Biochemist: Which surface of the target does this binder cover? The target is a YlxR domain-containing protein from Mogibacterium, and the binder is a nanobody, numbered sequentially along its chain.

Target: MALNENREPMRRCIGCRSSHPKGEMFRFTCQGMEIHEDITGNDEGRGVYLCKSKSCIEYARKNRAFNRAYKRAIDDKCLSELLGKMLEKTRR

Starting nanobody: EVQLVESGGGLVQTGDSLRLSCAASGSSSSFDSMAWFRQAPGKQRELVARVYSSGITSYADFAKVRFTISRDTAKQTVYLQMSSLRPEDTAVYYCAVVTLWGVYWGQGTQVTVSS

Backbone model:
């Protein structure tokens, strides 16, 4: 069955593991050993996605989802700070 | 609130170099990165280069060889060194300060590369 290539791309959340439109999620990239939010949507590299929800962010923290997704050394302090910022963005 | 002042644009010839500067002021907000974007006539604005608060840099593919982003943290200033300029680099270059809550843009500086 041919897919409609004009549809907004779907990506799997590393938290809930459900697929959602790319634009409904936070996008992250790995630059060196650091994970950063791709706030402008323009960063090069493999993207990893997370729903804009507290539960998905907490799951990713507890289960080290970013470490598993990138399978390389990650700066844990940077990641901890990032996830704190992501939780702030969802406290609405 | 963050105010951005860009400088260094102009008309140059193919093969020339230019250094763009962007000074940020009013920096009471936390920032994630500073970046350069460009927009050519009839095209969408595109990322050129980014420097994160940690000092790590990232580049668009077209910029990796010819352009270098750098930051003077003491002056809250970001630079874009452009070398071996080509006519296709002609664009308005925008400085951006990316924060957790949004993006602040400069007014843009025109770079025109003649053949």
């Amino acid at each position: 069955m041919a897919l409609n290539e004009n549809r907004e791309p779907m990506r799997r959340c590393i938290g809930c593991r459900s697929s959602h439109p790319k634009g409904e999620m936070f996008r992250f990239t790995c630059q060196g050993m650091e994970i950063h939010e791709d706030i402008t949507g323009n960063d090069e590299g493999r993207g990893v996605y997370l729903c804009k929800s507290k539960s998905c962010i907490e799951y990713a923290r507890k289960n080290r989802a970013f470490n598993r997704a990138y399978k390389r050394a990650i700066d844990d302090k940077c990641l901890s700070e990032l996830l704190g910022k992501m939780l702030e963005k969802t406290r609405r | 609130e963050v105010q951005l002042v860009e400088s260094g644009g102009g008309l140059v010839q193919t093969g020339d170099s230019l250094r763009l500067s962007c000074a940020a002021s009013g920096s009471s907000s936390s920032f994630d990165s500073m970046a350069w974007f460009r927009q050519a006539p009839g095209k969408q604005r595109e990322l050129v280069a980014r420097v994160y608060s940690s000092g790590i840099t990232s580049y668009a593919d077209f910029a990796k060889v010819r352009f270098t982003i750098s930051r003077d943290t003491a002056k809250q200033t970001v630079y874009l060194q452009m070398s071996s300029l080509r006519p296709e680099d002609t664009a308005v270059y925008y400085c951006a300060v990316v924060t957790l809550w949004g993006v602040y843009w400069g007014q843009g500086t025109q770079v025109t590369v003649s053949s």

Structural biologist: It covers strand residues Q31, E34 and H36, an acidic loop from D38 to E44, and a helix bearing K85 and K89. The nanobody's CDR2 meets the strands and loop, its framework touches the loop, and CDR3 reaches I39 and the helix. All structures and outcomes here are computed, not measured.

Biochemist: If the nanobody carried R50N, Y52Q and I56N in CDR2, would it bind more strongly?

Structural biologist: No, predicted binding is far weaker. Originally, R50 pairs with the target's D43 and hydrogen-bonds to T40, Y52 lies against Q31 and H36 while bonding to D43, and I56 touches Q31 and E34. The variant has no reliable placement. Amides probably replace this charge and bulk poorly, but the mutations cannot be judged separately.

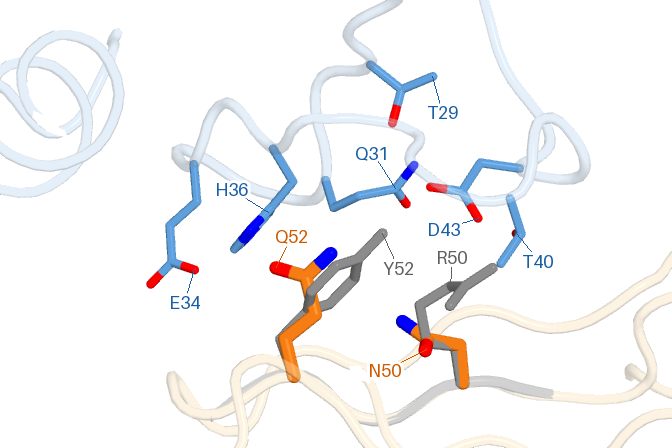
Y52Q and R50N laid onto the earlier pose near Q31, H36, T40 and D43, with old side chains gray, new ones orange and target residues blue. Dashes in these pictures mark polar contacts in a single prediction; the text follows the consensus of the predictions, so the two can differ.

Biochemist: Is R50K alone bad news for binding?

Structural biologist: No, good news: predicted binding rises. Lysine keeps the salt bridge to the target's D43 and gives up the hydrogen bond to T40. Its smaller charged tip may fit better, though the contacts don't explain the gain. This becomes the best design so far.

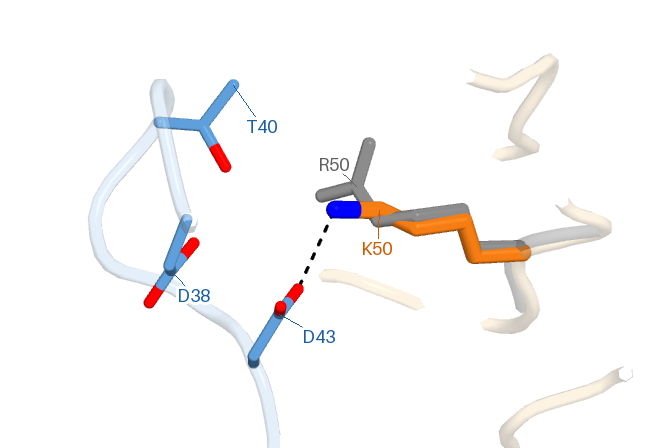
R50K beside the target's D38, T40 and D43.

Biochemist: True or false: adding L100G in CDR3 changes binding very little.

Structural biologist: True, as modelled. Glycine loses leucine's packing against the target's K85 and K89, and the nanobody's V98 loses contact with I39. The backbone hydrogen bond to K89 survives, which may matter more than the side chain. Leucine stays.

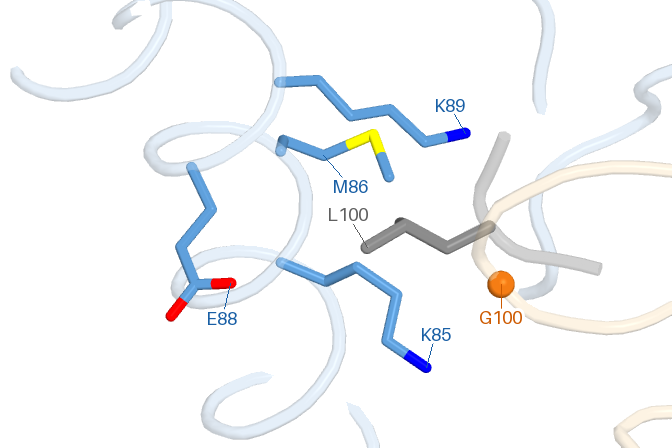
L100G near the target's K85, E88 and K89.

Biochemist: Suppose I claim that S58Q in CDR2 impairs recognition. True?

Structural biologist: Not true; recognition is predicted to improve. Serine only hydrogen-bonds to the target's Q31. The longer glutamine rests against Q31 and D43 and bonds to D43 and the backbone of E44, apparently reaching from strand to loop. It joins K50 in the best design so far.

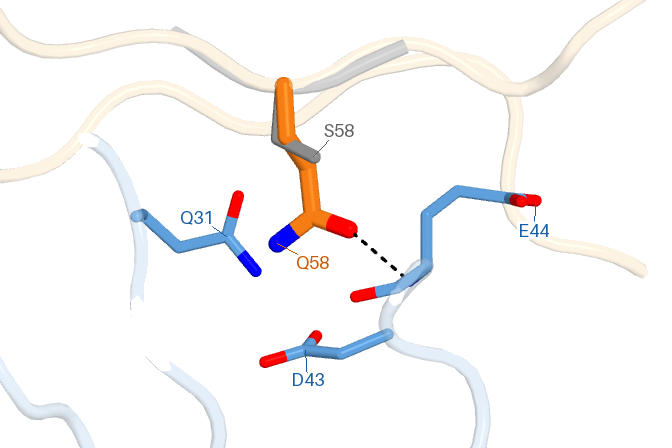
S58Q with the target's Q31, D43 and E44.

Biochemist: Is it true that S53K leaves binding unaffected?

Structural biologist: Yes, essentially unaffected in the prediction. Neither side chain at this CDR2 position keeps a lasting contact with the target, so the added charge seems to lack a partner. Serine stays.

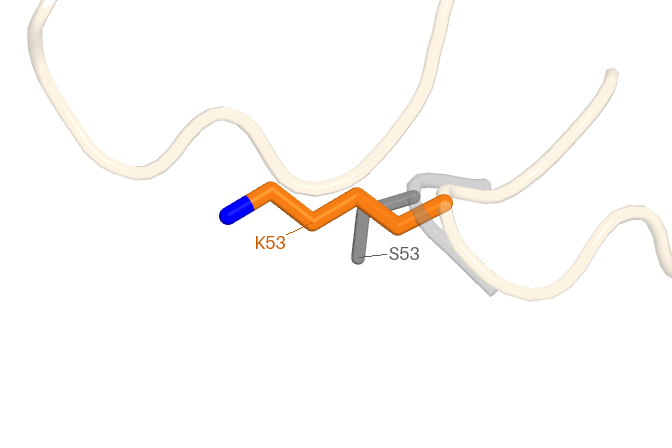
S53K, with no target residue close enough to draw.

Biochemist: Does the Y59R variant bind less well than the best design so far?

Structural biologist: No, it is expected to bind about as well. Tyrosine at this CDR2 position only grazes the target's E44, and so does arginine, forming no salt bridge. Tyrosine remains.

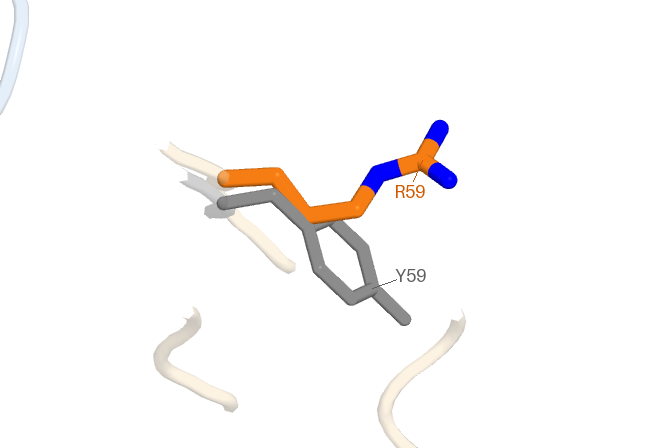
Y59R, with no target residue near enough to show.

Biochemist: With Q58R, would binding get stronger?

Structural biologist: No, predicted binding stays about the same. Arginine keeps glutamine's reach to the target's Q31, D43 and E44 backbone, forms a salt bridge with D43 and bonds to T29. The nanobody's T57 and D61 gain backbone hydrogen bonds to Q31 and E44, but its Y52 loses the bond to D43. Gains and losses may cancel, and glutamine stays.

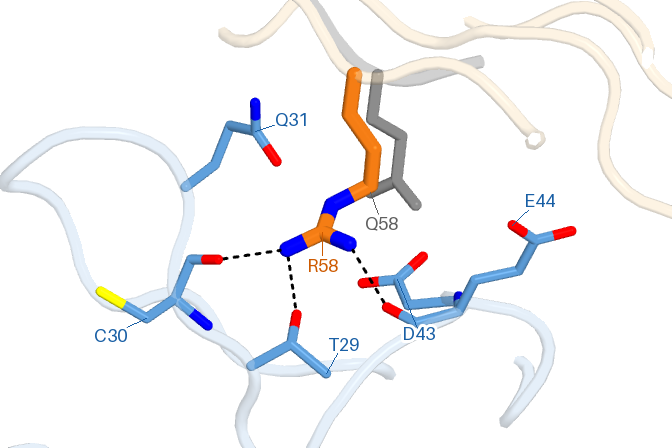
Q58R among the target's T29, Q31, D43 and E44.

Biochemist: Are Y52E, I56R and V103Y together bad news?

Structural biologist: Yes, predicted binding suffers badly, and no dependable pose emerges. Y52E trades the ring for a negative charge near the target's D43, I56R puts a long charged chain where isoleucine meets Q31 and E34, and V103Y enlarges a CDR3 residue that just brushes I39 and T40. Repulsion or crowding could be responsible. None is kept.

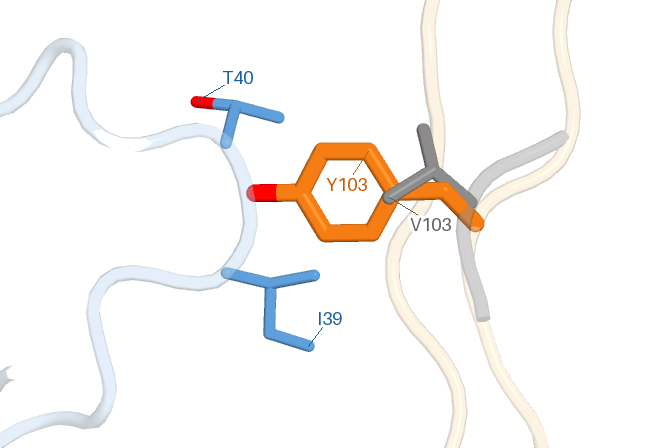
V103Y laid onto the earlier pose beside the target's I39 and T40.

Biochemist: True or false: combining S53K, V98M and L100W makes little difference.

Structural biologist: False; modelled binding improves. K53 still has no lasting partner. Methionine touches the target's I39, as valine does. Tryptophan keeps the contact with K85 and the backbone bond to K89, though not leucine's packing against K89. Since S53K alone is neutral, the larger CDR3 side chains plausibly fill the space better, but neither can be singled out. All three enter the best design so far.

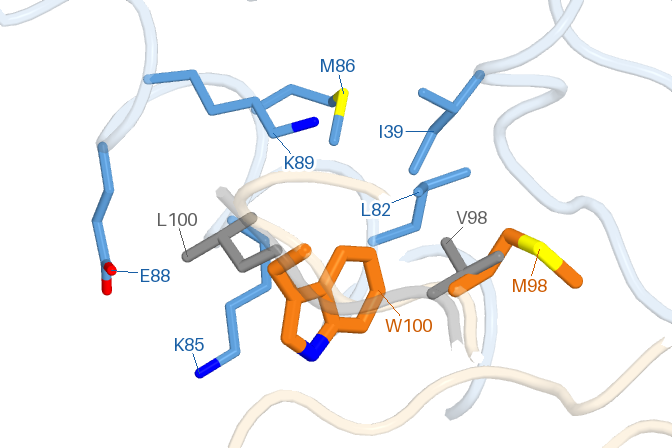
L100W and V98M with the target's I39, K85 and K89.

Biochemist: D32E, in CDR1, would impair recognition. True?

Structural biologist: Not true; predicted recognition holds steady. Aspartate hydrogen-bonds to the target's H36, while the longer glutamate finds no stable contact, suggesting that this bond contributes little. Aspartate is retained.

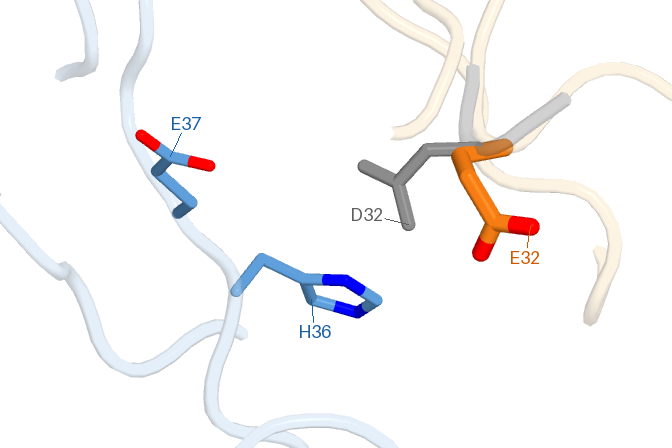
D32E near the target's H36 and E37.

Biochemist: Would D32R, Y52L and Q58H leave binding unaffected?

Structural biologist: No, computed binding drops steeply, and the nanobody cannot be placed with confidence. D32R reverses a charge beside the target's H36, leucine lacks Y52's ring and hydroxyl, and histidine may not reproduce Q58's bonds to D43 and E44. Disturbing both partners of D43 at once may be costly. The variant is dropped.

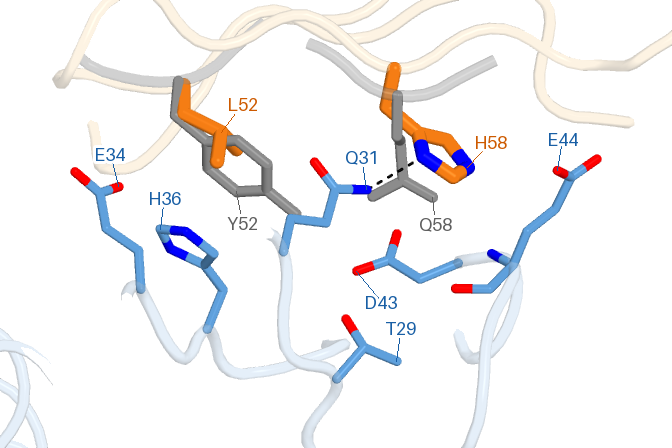
Y52L and Q58H around the target's Q31, H36, D43 and E44.

Biochemist: Does the variant with S54R, I56T and Q58T bind less well?

Structural biologist: Yes, less well in the prediction. Where serine hydrogen-bonds to the target's E34, R54 forms salt bridges with E34, D75 and E81 and touches C78. T56 still meets Q31 and now bonds to E34. But T58 reaches only Q31, and the nanobody's Y52 loses contact with Q31. Losing the grip on D43 and E44 may outweigh the new charge pairs. The best design so far stands.

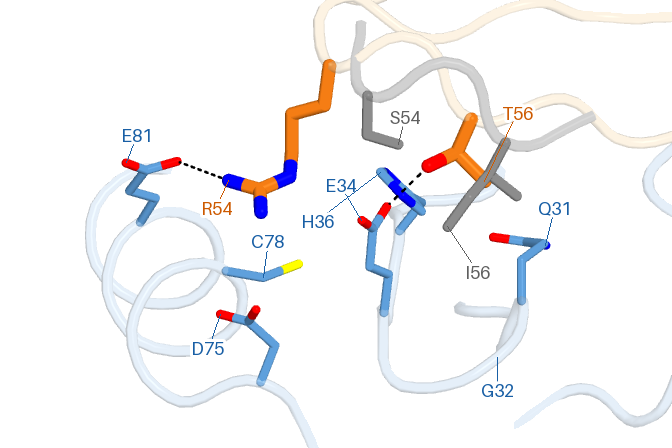
S54R and I56T with the target's Q31, E34, D75 and E81.

Biochemist: Would Q58A on its own strengthen binding?

Structural biologist: No, it is predicted to weaken it instead. Alanine touches the target's Q31 but cannot bond to D43 or E44. The nanobody's Y52 and I56 also lose Q31, and its D32 loses H36, so glutamine seems to steady the wider interface. It stays.

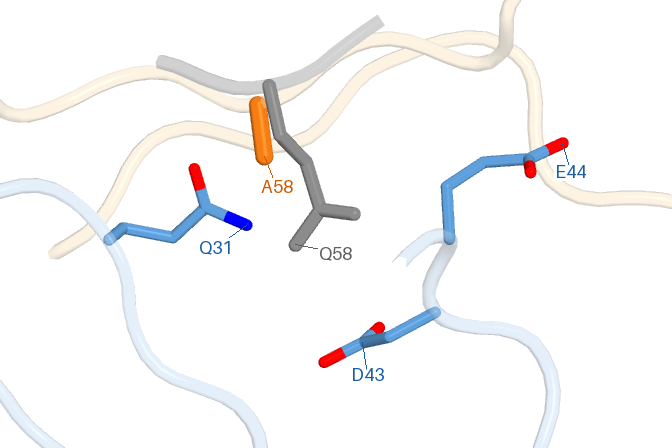
Q58A facing the target's Q31, D43 and E44.

Biochemist: Is the combination of D32P, Y52F and Y59F bad news?

Structural biologist: Yes, predicted binding falls sharply, with no trustworthy pose. F52 keeps the ring but lacks the hydroxyl that bonds to the target's D43. Proline removes the side chain that bonds to H36 and may distort CDR1, while position 59 hardly meets the target. The hydroxyl is a suspect, but so is the proline. None is carried forward.

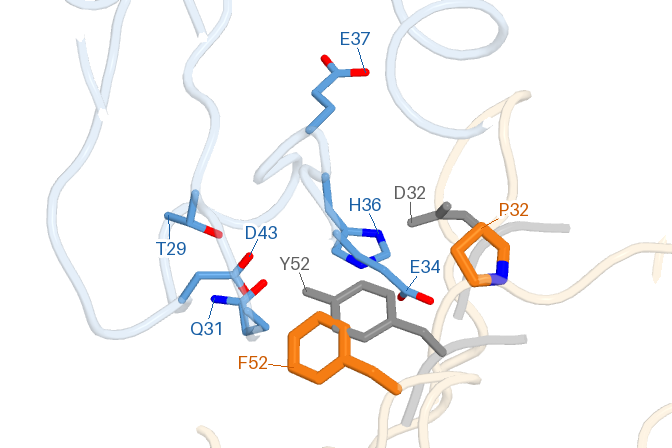
Y52F and D32P near the target's Q31, H36 and D43.

Biochemist: True or false: Q58L, W100Y and G102A together change little.

Structural biologist: False; modelled binding deteriorates. L58 still lies against the target's Q31 and D43 but cannot make glutamine's hydrogen bonds. Y100 keeps the K85 contact and the backbone bond to K89 and adds packing against K89, while position 102 stays uninvolved. Given Q58A, I suspect the lost bonds, though these mutations are not separated. The variant is set aside.

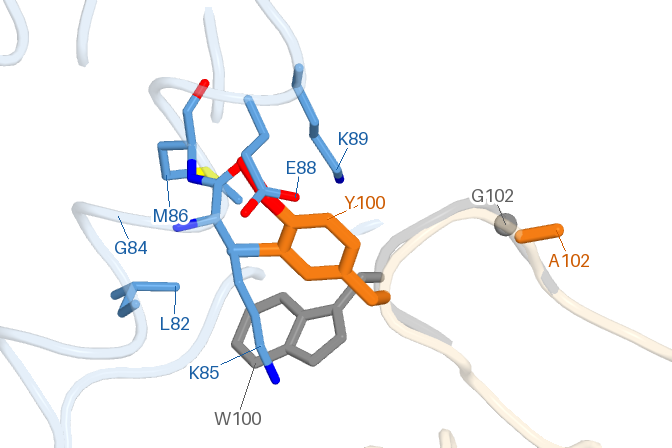
W100Y and G102A near the target's K85, E88 and K89.

Biochemist: And if I say G102R impairs recognition?

Structural biologist: Not true; recognition is expected to stay level. Neither glycine nor arginine at this CDR3 position holds on to the target. The nanobody's D32 again loses its bond to H36 without evident cost. Glycine remains.

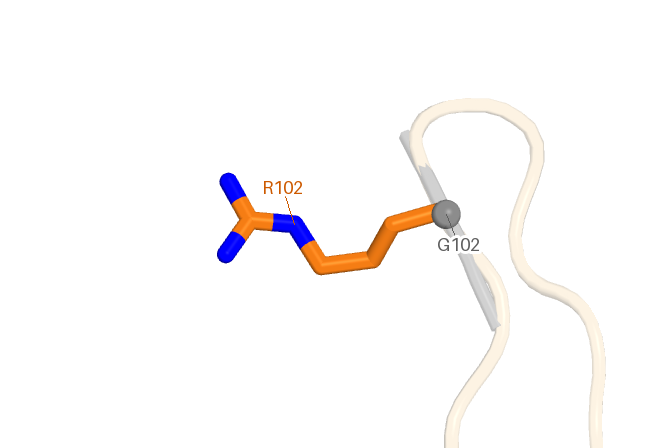
G102R, with no target residue within drawing range.

Biochemist: Which design is best overall?

Structural biologist: The one carrying R50K, S53K, V98M, L100W and S58Q. It is predicted to bind far better than the starting nanobody, with a confidently modelled interface.

Final nanobody: EVQLVESGGGLVQTGDSLRLSCAASGSSSSFDSMAWFRQAPGKQRELVAKVYKSGITQYADFAKVRFTISRDTAKQTVYLQMSSLRPEDTAVYYCAVMTWWGVYWGQGTQVTVSS

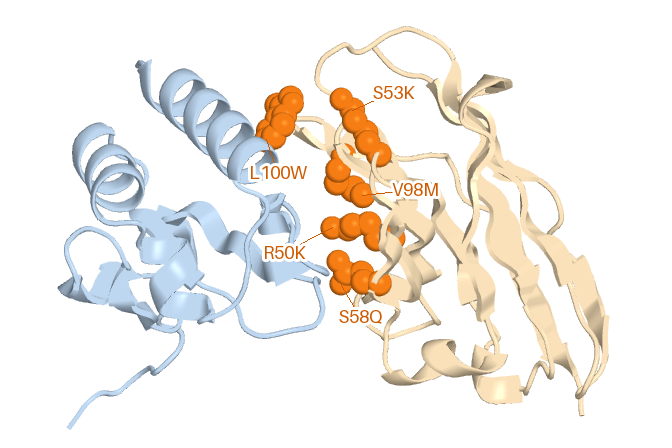
The final complex, with the target pale blue, the nanobody pale orange and side chains that differ from the start as orange spheres.

Biochemist: So what does this target want from a binder?

Structural biologist: The predictions favor a cluster of CDR2 side chains around the target's D43: lysine at 50 for the salt bridge, tyrosine at 52, and a long hydrogen-bond donor at 58, glutamine or arginine, that also reaches Q31 and the E44 backbone. Around these, the nanobody's S54 and I56 meet E34, and its framework F37 and L47 cover N42.

In CDR3, the favored design has methionine at 98 against I39 and tryptophan at 100 against K85, with a backbone bond to K89, although even glycine is tolerated at 100.

Avoid short or nonpolar side chains at 58, and be wary of replacing Y52: every variant that does so fares far worse in the predictions, though always alongside other mutations. Positive charge added alone at 53, 59 or 102, where it finds no partner, brings no predicted gain.